Mutating a minibinder against a CoA-binding protein

The starting design was a 63-residue minibinder with three helices, modelled against a CoA-binding protein from Gemmatimonadota. It sat with its first and third helices against a surface made mostly of target loops. All structures were predicted, and every effect described here reflects a computed assessment of the interface, not a measurement.

Target sequence: MSDLDRLSRLLAESSDPNNPSPETLASLISRLSTLAVVGVSRDPQKPARRVPSYLAAKGLEIIPVNPNASWILGRRARPTLAAVSEAVDLVLLFRPSEEAGVLVREGGERPERPALWLQEGIRDNAAASEARSSGRTVVQDLCLFKAHRCLRENRPDPIIPRVRAGESSGGRGTGPRR

Starting binder: QVWTNEQDDAAEALSKKLAARIRELGLSEEPGRAFAEKIAGGSPYSPRQIRDIVEEALRLAAQ

Predicted starting complex, target first:
């Protein structure tokens, strides 16, 4: 199954038929480097902790935004999205739909033009439509963890060891032990 | 790297300790930054994490 087929199936689970194409999502995800995560949690049982933890483990820079904690995921938490002075590729929202519209508009006004991603169960169609009309990539009611894993490059290596003929599996053009 | 909550709490505690020392020594912002960077740099924190610890210490010291 291709990356685009996996993304297409995942997109069908979202309630928003206006989400970006599988091709747009694949391109966005493959280029991600720095994210602001609004509503990030310290609670290991919550998606608002588990998803950012996964992304951090994949090497992405996570800038936590949470007014109620000082430190999350090895970084000082910012009290508001406006307090994020760093340029970000994406604003990931774990706040209830009632609060999402304000955050989508705020993220959409950022000069670096980040993508805006509302997690599973979160949507504000009016705010999403407005941001999309001004040229923003907006994803609604979709899990970034699940989408990120749709790309083969982000899937774990097979658990079963492979037999290697003379260290020839070196792969990406360098060292003999790849 | 994925940090635990315990590591986050340790980083917060270090920032508070550094802030108290900066105030006690009467250090202005640039000497205070150099002081905090030296102490935090002796820890197993990444450069990005060290910057966060130092900035928080300076913020707390200015209160």
């Amino acid at each position: 199954m291709s990356d685009l087929d996996r993304l297409s199936r995942l997109l069908a689970e979202s309630s928003d038929p206006n989400n970006p194409s599988p091709e747009t999502l694949a391109s966005l995800i493959s280029r991600l480097s720095t994210l602001a995560v609004v509503g990030v949690s310290r609670d290991p049982q919550k998606p608002a902790r588990r998803v950012p933890s996964y992304l951090a483990a994949k090497g992405l820079e996570i800038i936590p935004v949470n007014p109620n904690a000082s430190w999350i995921l090895g970084r000082r938490a910012r009290p508001t999205l406006a307090a994020v002075s760093e340029a970000v590729d994406l604003v990931l929202l774990f706040r209830p739909s009632e609060e999402a519209g304000v955050l989508v508009r705020e993220g959409g006004e950022r000069p670096e033009r980040p993508a805006l991603w509302l997690q599973e169960g979160i949507r504000d169609n009016a705010a999403a439509s407005e941001a999309r009309s001004s040229g923003r990539t907006v994803v609604q009611d979709l899990c970034l963890f699940k989408a990120h894993r749709c790309l083969r490059e982000n899937r774990p290596d097979p658990i079963i060891p492979r037999v290697r003929a003379g260290e020839s599996s070196g792969g990406r053009g360098t060292g003999p032990r790849r | 790297q994925v940090w635990t909550n315990e590591q986050d709490d340790a980083a917060e505690a270090l920032s508070k300790k550094l802030a108290a020392r900066i105030r006690e020594l009467g250090l202005s912002e640039e000497p205070g930054r150099a002081f905090a960077e030296k102490i935090a740099g002796g820890s197993p924190y990444s450069p990005r994490q060290i910057r966060d610890i130092v900035e928080e210490a300076l913020r707390l010291a200015a209160q």

Target W71 lay among binder D8, A11, E12, D52, I53 and E56. Binder D8 also hydrogen-bonded to the backbone of target L73 and G74, two residues on which binder W3 rested. Nearby, binder N5 and D9 engaged target R42, while on the third helix, binder R48 and D52 formed salt bridges with target E61 and R75, respectively. Each variant was compared with its parent sequence, the best design up to that point.

The D8F variant was predicted to bind far less tightly than the parent sequence. On the first helix, the aspartate had nestled against target W71, I72 and L73. Phenylalanine is bulkier and cannot reproduce its hydrogen bonds to the loop backbone, which may be why the variant could not be placed reliably on the target.

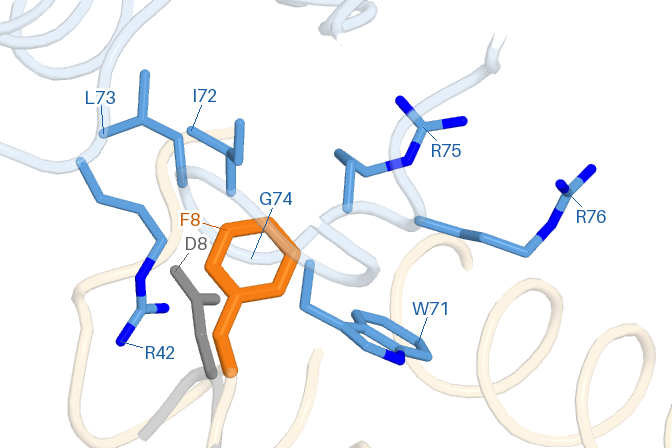
D8F overlaid on the parent's pose near target W71, L73 and G74, with the old side chain gray, the new one orange and target residues blue. These views use one predicted model apiece and draw its polar contacts as dashes; only those that persist from model to model count as bonds in the text.

With D8N, D9G and I53F together, predicted engagement of the target waned sharply, and no dependable binding mode emerged. The mutations removed the charge at binder position 8, took away the salt bridge partner of target R42 and enlarged a side chain beside target W71. Glycine can also weaken a helix, so several causes were plausible.

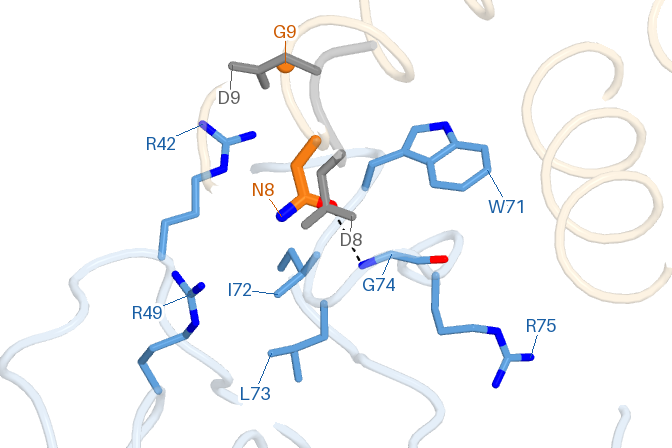
D8N and D9G beside target R42, W71, L73 and G74.

After N5L, D52L and I53R, computed binding was greatly reduced. Binder N5 had hydrogen-bonded to target R49 and the backbone of target R42, and binder D52 had paired with target R75. Leucine can fill neither role, and arginine put a charge where isoleucine had met target W71. The binder's placement became uncertain, and the three effects could not be separated.

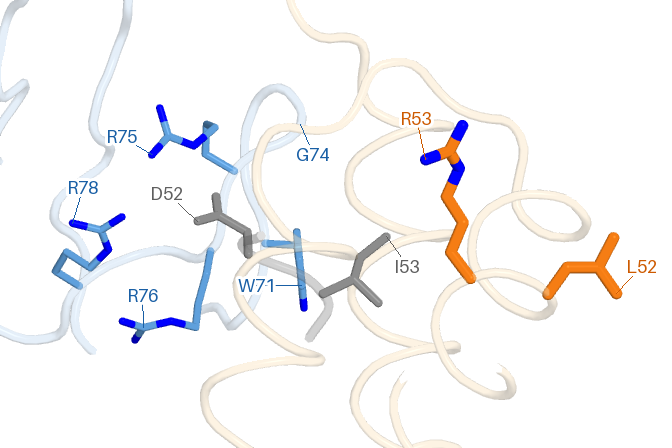
D52L and I53R overlaid on the parent's pose near target W71, R75 and R76.

Engineered into the parent sequence, Q1I, D8N and D9S loosened predicted binding severely, leaving no trustworthy complex. Binder Q1 had made no consistent contact, so the loss more likely came from replacing the aspartates that held the target's loop backbone and R42. Asparagine keeps roughly the shape of aspartate but trades one accepting oxygen for a hydrogen bond donor.

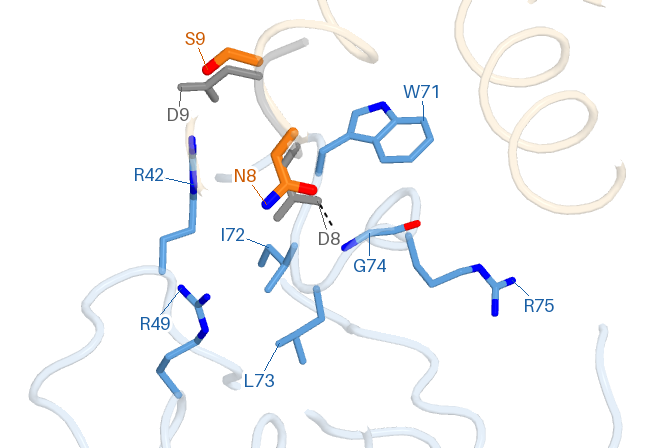
D8N and D9S beside target R42, W71, L73 and G74.

Incorporating D8Y was expected to reduce affinity greatly. Tyrosine can form hydrogen bonds, but its hydroxyl sits at the far end of a large ring, probably too far out to meet target L73 and G74 as aspartate had. The modelled complex was too uncertain to show new contacts.

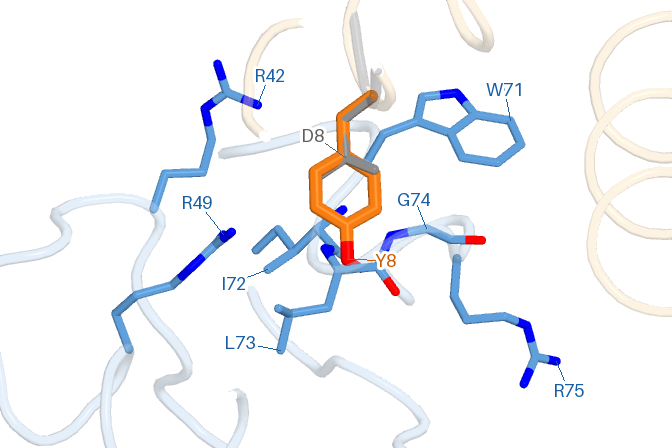
D8Y overlaid on the parent's pose near target W71, L73 and G74.

The combination of N5Y, D8L and E12D was computed to be strongly destabilizing for binding, with no settled position for the binder. It replaced two hydrogen-bonding residues of the first helix and shortened a third, binder E12, which had reached target S70. Any of these could have contributed.

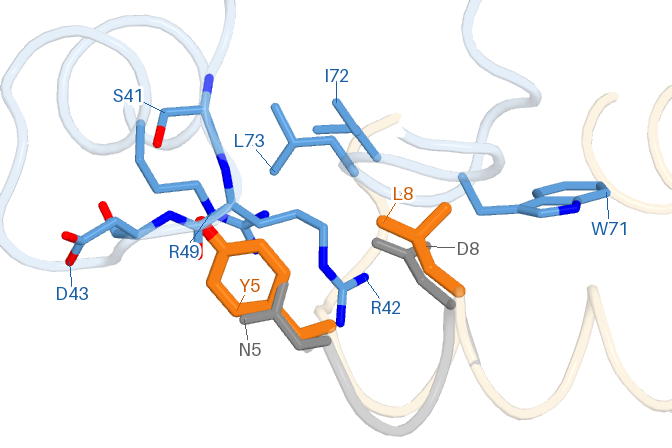
D8L and N5Y overlaid on the parent's pose near target R42, R49, W71 and L73.

The D8H variant was predicted to bind much more weakly than the parent sequence and had no reliable placement. Histidine is polar, but larger than aspartate and usually neutral. Polarity alone was apparently not enough for the backbone of target L73 and G74, whose amide groups probably suited a compact carboxylate.

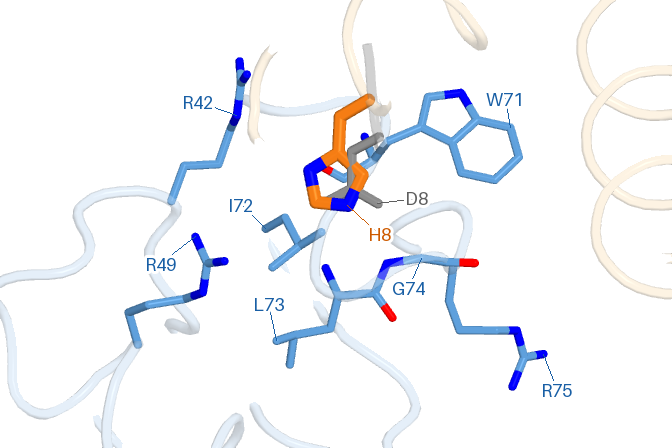
D8H beside target W71, I72, L73 and G74.

Engagement of the target by the N5D variant fell steeply in the prediction. An acid might seem a natural partner for target R42 and R49, yet no convincing complex formed. One possible reason is that asparagine had donated its hydrogen bond to the backbone of target R42, which a charged aspartate cannot do.

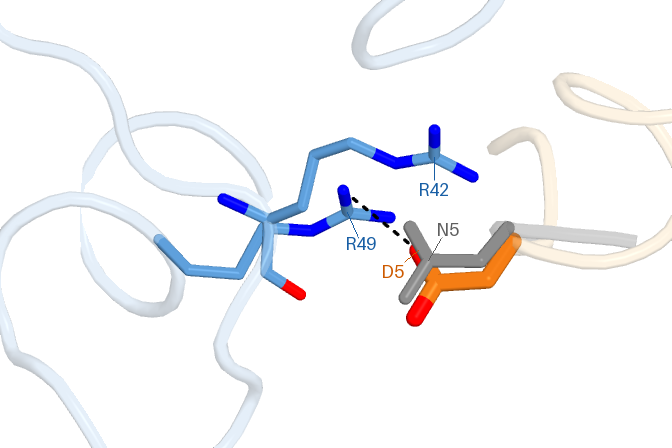
N5D beside target R42 and R49.

After I53L, computed binding was greatly improved. Leucine on the third helix lay against target W71, as isoleucine had, while binder Q49 gained a hydrogen bond to the backbone of target G74. Moving the side chain's branch one carbon outward may have let the helix settle better against the loop. This variant replaced the starting design as the parent sequence.

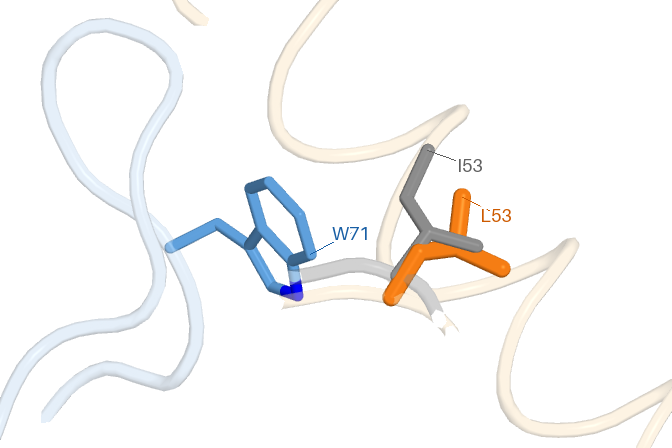
I53L beside target W71.

Introduced into this parent, A11Y, R48K and D52E loosened predicted binding and were not kept. Tyrosine touched target G74 as well as W71. Lysine retained the salt bridge to target E61 but lost arginine's packing against it and target R75. Glutamate preserved the salt bridges that binder D52 now made with target R75 and R78, but approached the similarly charged target E86. Binder E12 also lost its hydrogen bond to target S70. Repulsion and lost contacts may have outweighed the added packing.

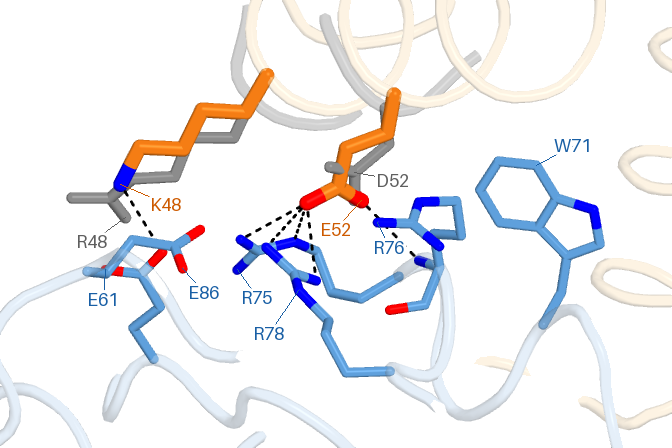
D52E and R48K among target E61, R75, R78 and E86.

Incorporating A11L, E29P and K38R was expected to boost affinity. On the first helix, leucine kept alanine's contact with target W71 and extended to target G74, although binder V2 lost its contacts with target S53, A56 and A57. Binder positions 29 and 38, on the second helix, made no lasting target contact before or after. The leucine was thus a plausible source of the gain, but was never tested alone. All three mutations joined I53L in the parent sequence.

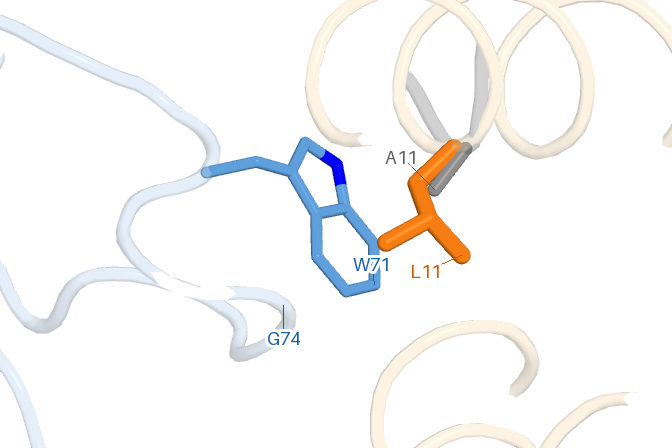
A11L beside target W71 and G74.

The N5Q mutation was computed to be strongly destabilizing for binding. Glutamine still rested on target R42, but the hydrogen bonds to that residue's backbone and to target R49 were both gone. One extra methylene apparently carried the same amide group out of position.

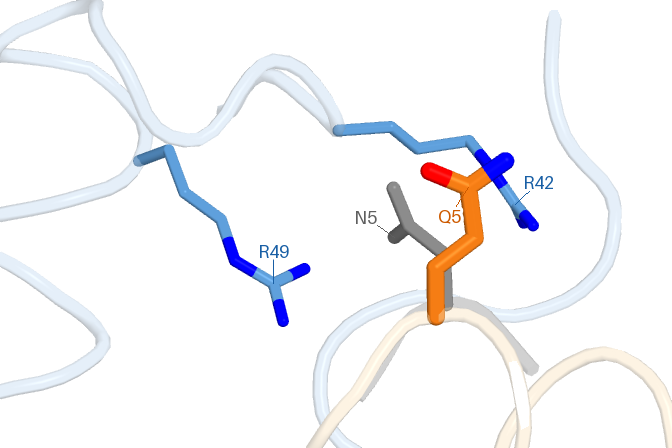
N5Q beside target R42 and R49.

The variant carrying R48M, D52T and E56R was predicted to bind far less tightly than its parent. Methionine lost the salt bridge to target E61 and only grazed target R75. Threonine stayed against target W71 but gave up the bonds to target R75, R76 and R78, while the new arginine put a positive charge near target R76. Binder Q49 and L11 also let go of target G74. Together, the mutations probably spoiled the third helix's charge match with the target.

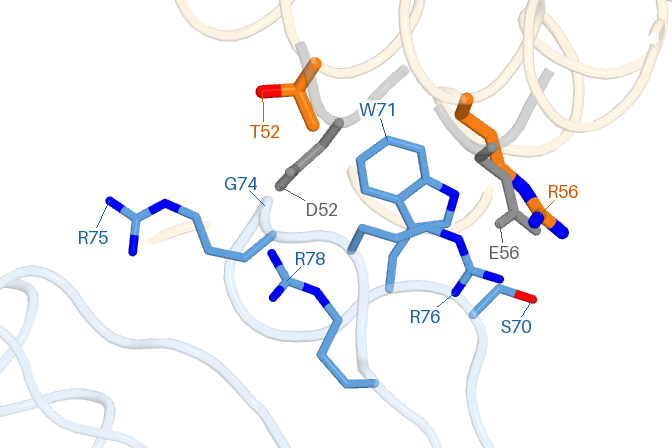
D52T and E56R among target W71, R75, R76 and R78.

With D8W, modelled engagement waned drastically, and the binder had no dependable placement. The large indole probably could not fit where aspartate had bonded to target L73 and G74, even with the improved parent around it.

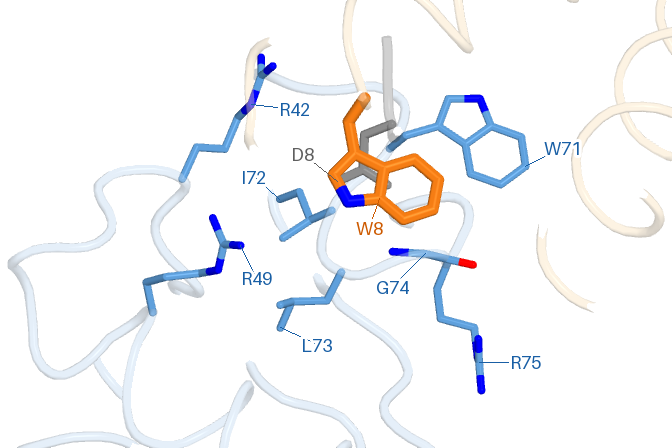
D8W beside target W71, I72, L73 and G74.

After N5D, D8L and L11M, predicted binding was greatly reduced, and no reliable complex remained. N5D had already been damaging alone, and D8L removed the carboxylate that held the target loop. Those changes could account for the result, leaving the effect of methionine beside target W71 unknown.

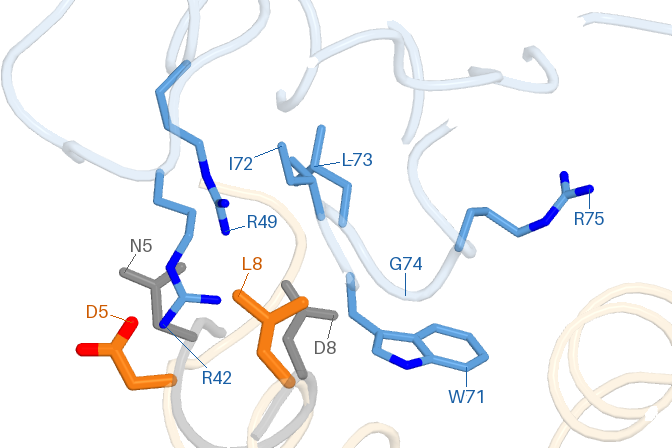
D8L and N5D overlaid on the parent's pose near target R42, R49, L73 and G74.

The best design overall carried A11L, E29P, K38R and I53L. Its interface was modelled with confidence, and its predicted binding was far better than that of the starting design.

Final binder: QVWTNEQDDALEALSKKLAARIRELGLSPEPGRAFAERIAGGSPYSPRQIRDLVEEALRLAAQ

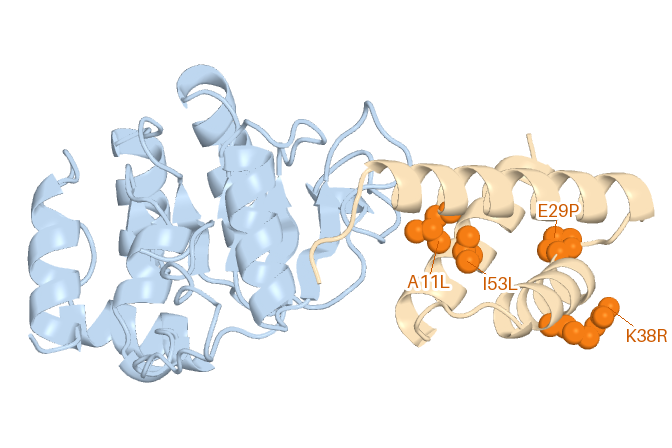
The final complex, with the target pale blue, the binder pale orange and the side chains that differ from the start as orange spheres.

Against this target, the predictions favor a binder with short, precisely placed polar groups on its first helix: N5 for target R42 and R49, and D8 for the backbone of target L73 and G74. Around target W71 they favor leucine at binder position 53 and, less certainly, at 11. They also support keeping binder D9, D52 and E56 acidic opposite the target's arginines, and binder R48 opposite target E61, although these positions changed only in combinations. Binder W3 and Q49 add contacts but were never varied. The changes to avoid are rings at position 8, an acid or a longer amide at position 5, and probably any that break salt bridges or bring new like charges together.